The target is a tetratricopeptide repeat protein from an unclassified Streptomyces, possibly a single domain of it. Its site is a largely helical surface, where hydrophobic and aromatic patches lie among several arginines.

Target sequence: MMLTSSQRENHAEAAAGAEVMKRSSAARRDPLYASLGHMRHANALARLHQPTESLRAMSFAEKAFGRAEDVRPSTWISFYDRAEYNALASYVWTALGEHERAESCLHRTLAAIPDDMVRNKALYTAHLSLSQARQGEVELAAGTGRRAYEMLLPASGSLRTTRTLAVTRQVIEATGTKASEAVSWTEESGRWI

The starting design is an 81-residue minibinder: SERKRILKALKLGIFLLDEDADEYFDDDDEVDDDEDEDDEAADLLLEIGDEFAKKNPDPSNLEDFAEFVLRVLRERVRALE

Folding the sequences together gives this model.
Amino acid sequence: MMLTSSQRENHAEAAAGAEVMKRSSAARRDPLYASLGHMRHANALARLHQPTESLRAMSFAEKAFGRAEDVRPSTWISFYDRAEYNALASYVWTALGEHERAESCLHRTLAAIPDDMVRNKALYTAHLSLSQARQGEVELAAGTGRRAYEMLLPASGSLRTTRTLAVTRQVIEATGTKASEAVSWTEESGRWI
Amino acid sequence: SERKRILKALKLGIFLLDEDADEYFDDDDEVDDDEDEDDEAADLLLEIGDEFAKKNPDPSNLEDFAEFVLRVLRERVRALE
Repeated sequence: MMLTSSQRENHAEAAAGAEVMKRSSAARRDPLYASLGHMRHANALARLHQPTESLRAMSFAEKAFGRAEDVRPSTWISFYDRAEYNALASYVWTALGEHERAESCLHRTLAAIPDDMVRNKALYTAHLSLSQARQGEVELAAGTGRRAYEMLLPASGSLRTTRTLAVTRQVIEATGTKASEAVSWTEESGRWI
Repeated sequence: SERKRILKALKLGIFLLDEDADEYFDDDDEVDDDEDEDDEAADLLLEIGDEFAKKNPDPSNLEDFAEFVLRVLRERVRALE
């Protein structure tokens, strides 16, 4: 729960960057740019322990995103579709400690991603595993983490997926669990994370 | 200046990843708080976004986008030095 001084400074700068992004004329012209700015602002506010302001920013992100879906065709930010929107929302829920909601968002993300997008599926499966571990579902989290790892092998080079699996391992270890699947996974993942 | 525009765009890219900004800025840089410069930095981010979209025709994610932006901006800063 407690933030170091360095971590607080990083999140405060993220919130300041979000304010710049949201105030720019680009945000007035492009509702996806505006939605992304609001969503990253919500994330920073959640990590600064400002939950009311974070939820308000998420509401603005959803409203701006909804306007963009009516005019979606050609945008430089095409990666920011409904699947990615839900993934970014899951990060905000995670920072707010709402891990069941984060998991729900990630299930929606994974359902919308085509099977051949293995890098993205591995990334969001790793985040799904983390959300399950933070709910205390350590056997489920270990199974989900193993699936993310198996996807990662063909996609090699996904540093953020590897980092997320490392955090999941730490969360599972911190529970003190003796469940065999959870212990097995933490031992196996320690060899390559 | 061009350097100041790039540094402000770096700040926007870093906020997308929530990473340590200290690696990208000199302590003696002066940056005016000017709304025109903020708009120019945002327009630079959108320009790099267009380049990202051309090189990544398959769907990607925010983190891939942000890492691309940071790499391009770091290269541009180094080119000015």

Every structure and outcome described here is computed, and none is measured.

At the start, the binder's first helix rests F15 against target A14, G17 and A18, its second meets target Y33 and W76, and its third reaches target F79, R119 and R160. Each mutant is made from the template, the best design so far, and its edits are kept only if it becomes the new template.

The first mutant is L46I+S60F. Binder L46, in helix 2, lies against target Y33 and W76, while the loop residue S60 grazes target F79 and N120. The pair outperforms the start in silico and becomes the template. I46 keeps both aromatic partners, and F60 settles on target F79. Burying more of that ring may help, although the two edits cannot be separated.

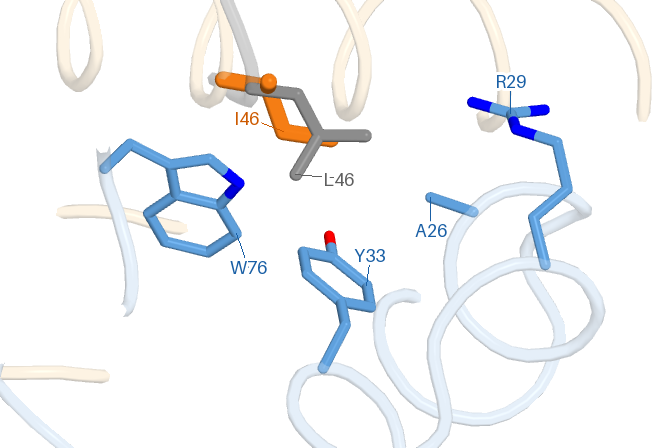
L46I beside target Y33 and W76, with the old side chain gray, the new one orange and target residues blue. Throughout, dashed lines are the polar contacts of just the one model drawn; the text goes by what most predictions agree on, which may be fewer bonds.

L45A shortens a helix 2 leucine that only brushes target Y33. The mutant scores far below the template and has no reliably predicted pose. So slight a contact does not explain the loss; the leucine may instead support the binder's own fold.

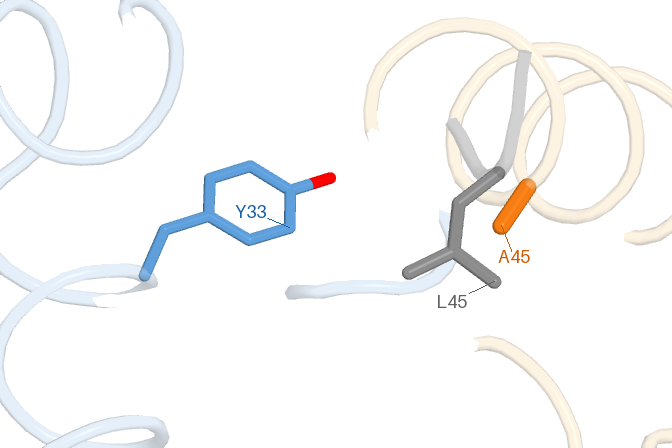
L45A near target Y33.

E19H replaces a helix 1 glutamate in marginal contact with target N10. Predicted binding is essentially unchanged, and the template stays. The histidine meets target R40 and Y91 as the binder shifts, but helix 1 loses its packing on target V20 and M21. The gains and losses may cancel.

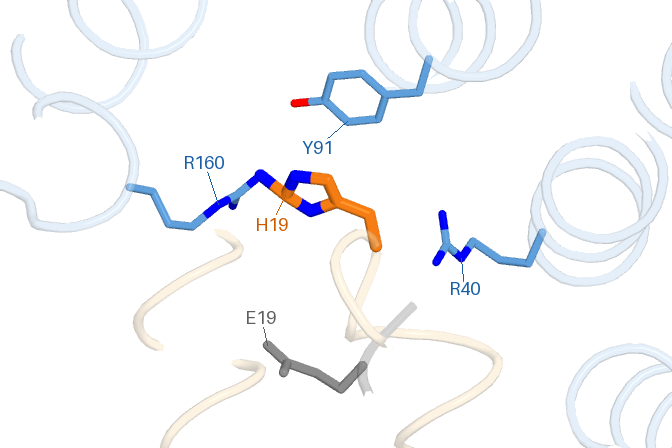
E19H with target R40, Y91 and R160, the old binder overlaid on the new pose.

F15W enlarges the helix 1 ring that covers target A14, G17, A18, M21 and R40. This mutant is predicted to bind more weakly. In an altered pose, the tryptophan reaches target E13, A14 and G17 but leaves the other partners. The shallow patch formed by the target's small residues probably fits phenylalanine better than a double ring.

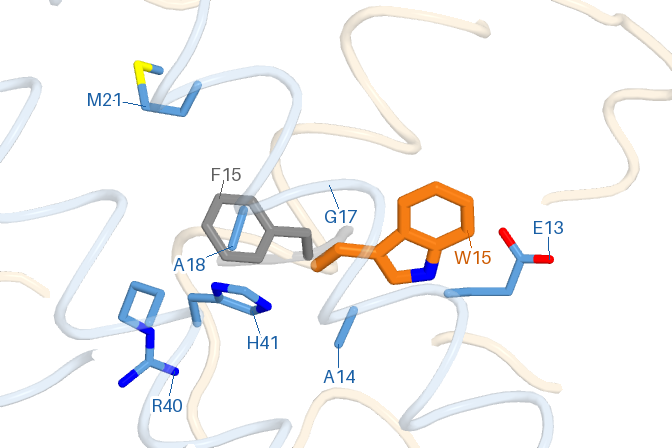
F15W among target E13, A14, G17, A18, M21 and R40.

F15Y+L45I changes the same phenylalanine, together with the leucine at the edge of target Y33. It underperforms the template in silico. Y15 hydrogen-bonds to target E13 but gives up target A18, M21 and R40, and I45 makes no lasting contact. The hydroxyl may draw the ring out of place, though either edit could be responsible.

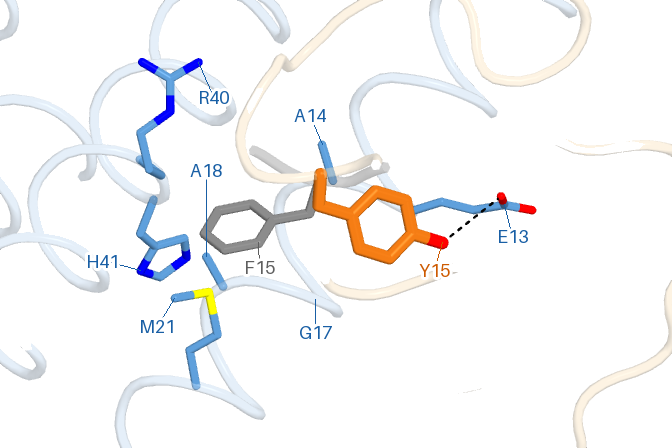
F15Y with target E13, A14, G17 and their neighbours.

In helix 3, E63W removes a glutamate that lies along target R160 and forms a salt bridge with it. Predicted binding is much weaker. The tryptophan contacts target Y91, L123 and R160, with a hydrogen bond to the tyrosine, but the binder moves and its F15 leaves target G17, A18 and M21. The new packing apparently cannot repay the lost charge pair and the displaced helix.

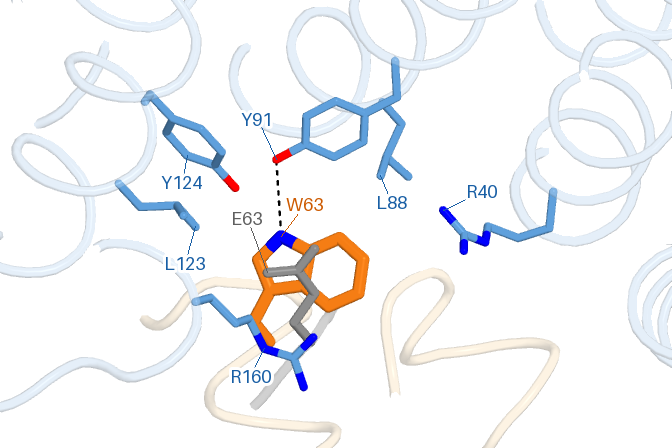
E63W beside target Y91, L123 and R160.

L16W+D39E alters two helices. Binder L16 touches target L36 and has a backbone hydrogen bond to target R40, while binder D39 hydrogen-bonds to target S25. The mutant scores below the template. E39 preserves its bonds, but W16 turns to target M21 and W76, and the shifted binder loses its salt bridge to target R29. Bulk at position 16 is the likelier cause, though it is not tested alone.

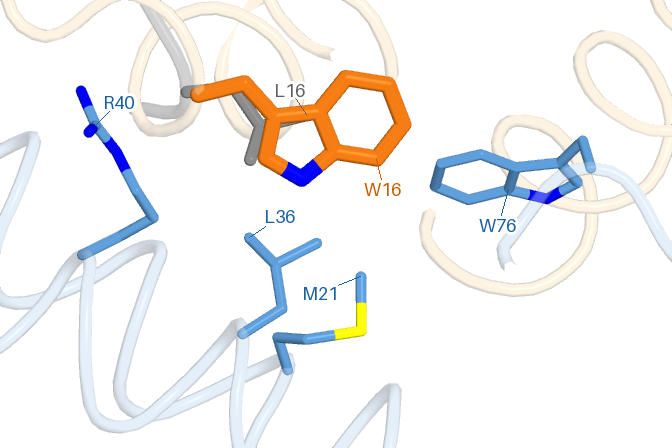
L16W with target M21, L36, R40 and W76.

F15Y+L62F edits the ring over target G17 and a helix 3 leucine nestled among target L36, R40, F79 and L88. Weaker binding is predicted. Y15 hydrogen-bonds to the backbone of target G37 and H41, while F62 retains only target F79 and adds target R160. Either larger side chain could be pushing the binder into its changed pose.

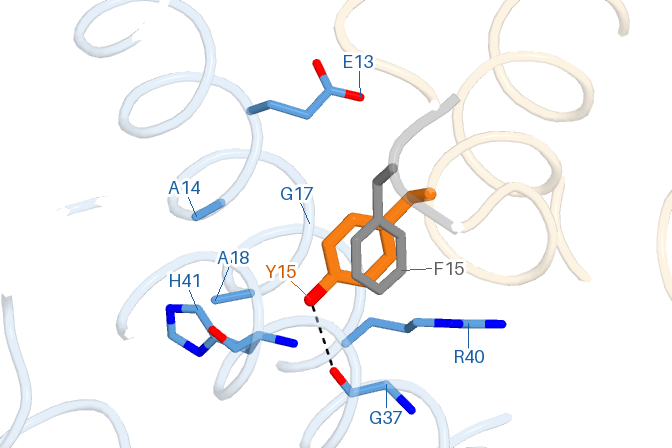
F15Y with target G17, G37, R40 and H41.

L45I+E67F changes the leucine that skims target Y33 and a helix 3 glutamate salt-bridged to target R160. In silico, the combination underperforms the template. Neither new side chain holds a contact with the target. Trading a charge pair for an unused ring is a plausible cost, and I45 may add to it.

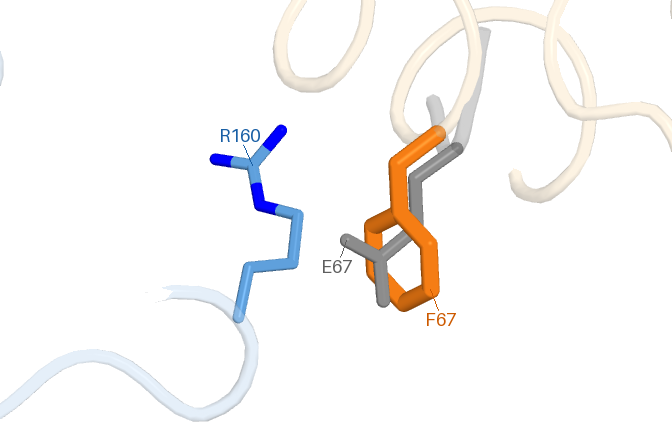
E67F near target R160.

I46L+F65Y restores the original leucine against target Y33 and W76 and adds a hydroxyl to the helix 3 ring that touches target W76 and F79. The result falls far below the template. L46 keeps the same partners, Y65 keeps only target F79, and the pose moves at the expense of helix 1 contacts. How the loss divides between the edits is unclear.

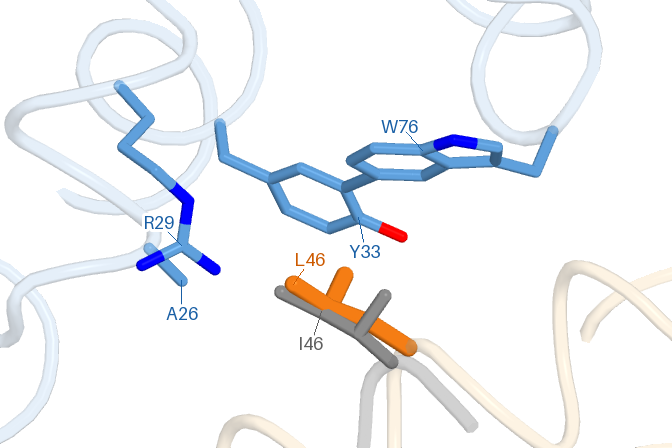
I46L beside target A26, R29, Y33 and W76.

I46H+F60N puts polar residues at two binder positions that cover target Y33, W76 and F79. It is predicted to bind far more weakly, and no dependable pose emerges. Stripping hydrophobic cover from these target rings in two places at once is the likely reason.

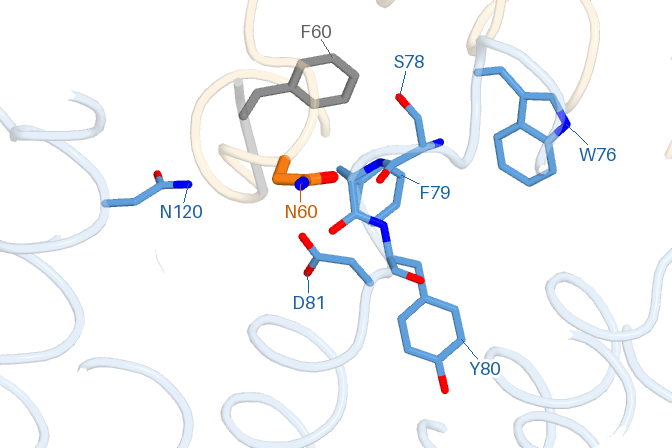
F60N near target W76, F79 and N120, the mutant overlaid on the earlier design's pose.

K11L+D50E replaces a helix 1 lysine salt-bridged to target E13 and lengthens a helix 2 aspartate resting on target W76. This mutant underperforms by a wide margin in silico. Its placement is too uncertain to assign new contacts. The missing charge pair, crowding at the tryptophan, or both could account for that.

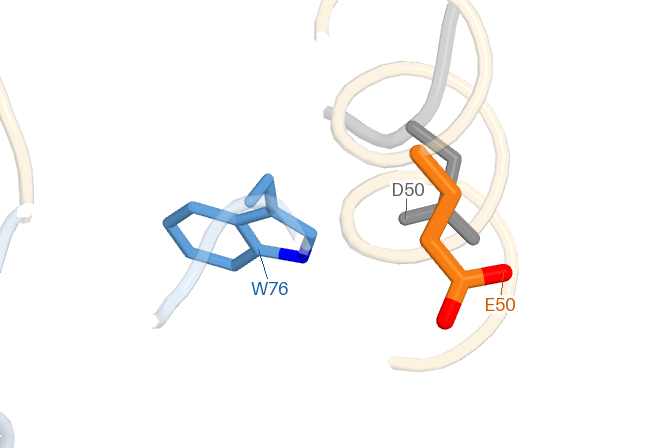
D50E beside target W76.

E63K reverses the charge of the glutamate paired with target R160. It scores far below the template. The lysine sits close to that arginine, positive against positive, and the binder shifts. Taken with E63W, this suggests that position 63 needs its negative charge in this basic part of the site.

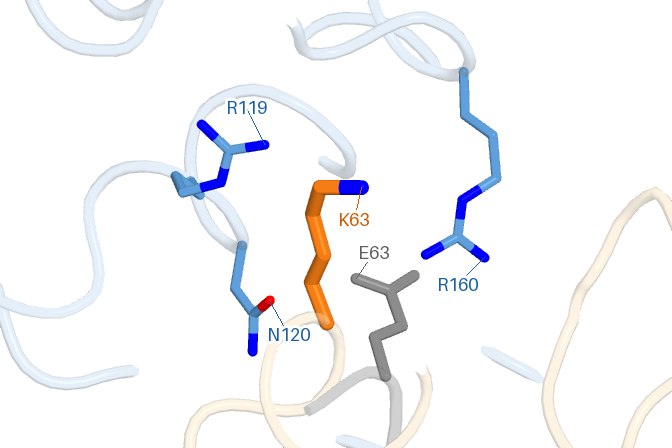
E63K with target R119, N120 and R160, the old binder overlaid on the new pose.

D39E+I46H changes two helix 2 residues, the aspartate bonded to target S25 and the isoleucine on target Y33 and W76. The prediction is for weaker binding. E39 rests on target S24 without its former hydrogen bonds, and H46 bonds to target W76 but leaves target Y33. Both mutants containing H46 lose ground, which hints at a preference for a nonpolar side chain, although neither isolates it.

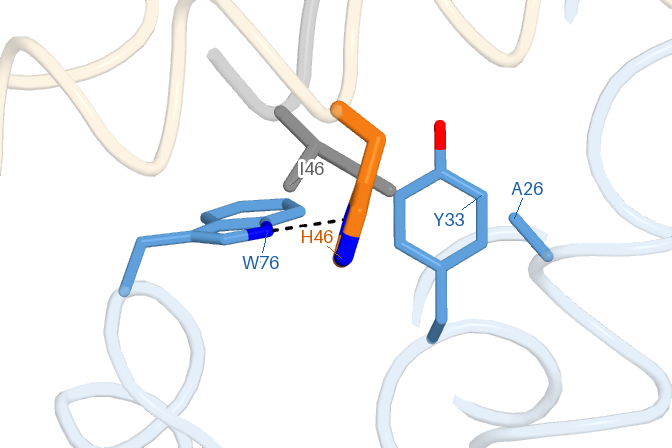
I46H with target A26, Y33 and W76.

L17E+A42M edits two lightly engaged residues: L17 in helix 1, near target R40 and R160, and A42 in helix 2, near target S24, A26 and Y33. The mutant scores below the template. E17 forms no salt bridge, while M42 presses against target M21, S24 and Y33. Binder F15 loses target A18 and M21, so the methionine may gain its contacts by displacing helix 1.

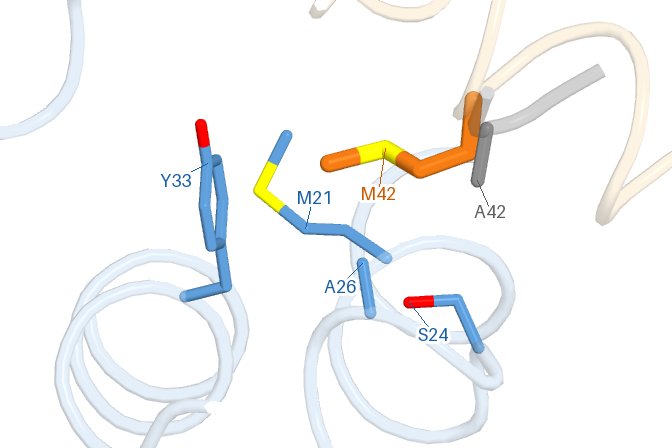
A42M among target M21, S24, A26 and Y33.

D20Y+A42S replaces a helix 1 aspartate that touches target N10, along with the same alanine near target Y33. It is predicted to bind more tightly and becomes the template. In a new pose, Y20 lies against target F79 and E84 and hydrogen-bonds to the glutamate, S42 hydrogen-bonds to target Y33, and binder F15 gains target G37 and H41. Both new hydroxyls find partners, so either edit, or both, may be helping.

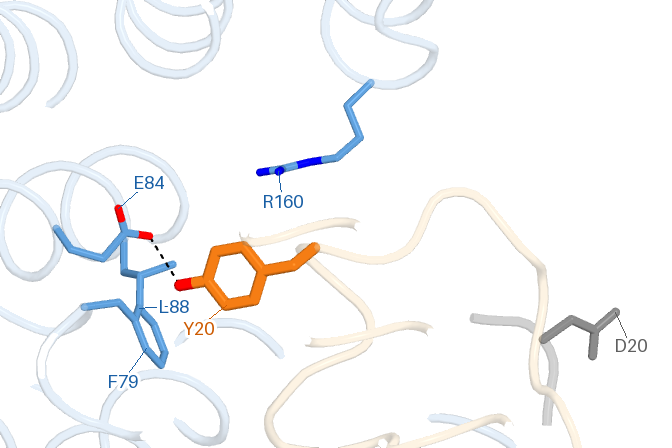
D20Y with target F79, E84 and L88, the old binder overlaid on the new pose.

F65Y now comes alone, on a template where binder F65 touches target W76. It outperforms that template in silico and is kept. Y65 hydrogen-bonds to the backbone of target W76 and lays its ring on target F79, which apparently outweighs a lost salt bridge between binder D43 and target R29. That hydrogen bond is absent in I46L+F65Y, so the tyrosine's value probably depends on the pose and the accompanying residues.

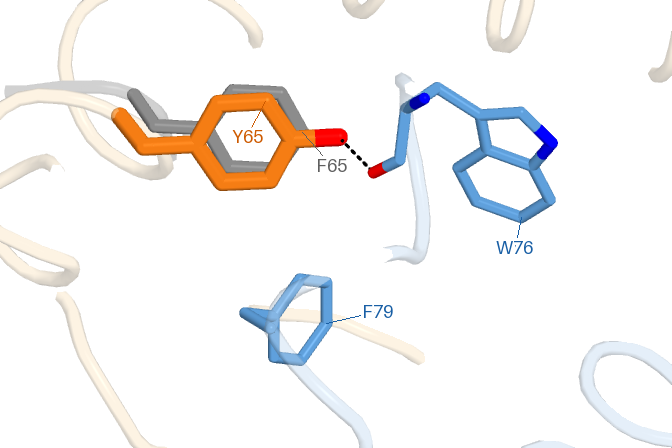
F65Y beside target W76 and F79.

The best design is therefore D20Y+A42S+L46I+S60F+F65Y, which scores far above the start and has a confidently predicted interface.

Final sequence: SERKRILKALKLGIFLLDEYADEYFDDDDEVDDDEDEDDEASDLLIEIGDEFAKKNPDPFNLEDYAEFVLRVLRERVRALE

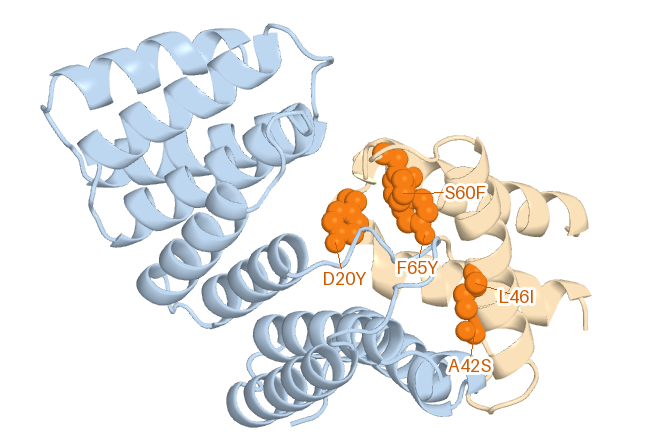
The final complex, with the target pale blue, the binder pale orange and side chains that differ from the start as orange spheres.

The predictions favor a binder that covers target Y33, W76 and F79 with hydrophobic and aromatic side chains, here I46, F60, Y20 and Y65. They also favor hydroxyls that reach a partner: binder Y20 to target E84, binder S42 to target Y33, and binder Y65 to the backbone of target W76. Of the retained edits, only F65Y is shown to help as a single change. Over target G17 and A18, binder position 15 does best with phenylalanine. Position 63 calls for an acid, which pairs with target R160 at first and target R119 in the final pose, and position 45 is best left as leucine despite its minimal contact.

The changes to avoid most clearly are a positive or bulky aromatic residue at binder position 63, alanine at 45 and tryptophan at 15. On the weaker evidence of paired edits, the predictions also disfavor tyrosine at 15, much larger side chains at 16, 42 and 62, histidine at 46, asparagine at 60, and removing the charge at 11 or 67. New contacts alone are a poor guide, since several mutants gain them while pulling helix 1 off its patch.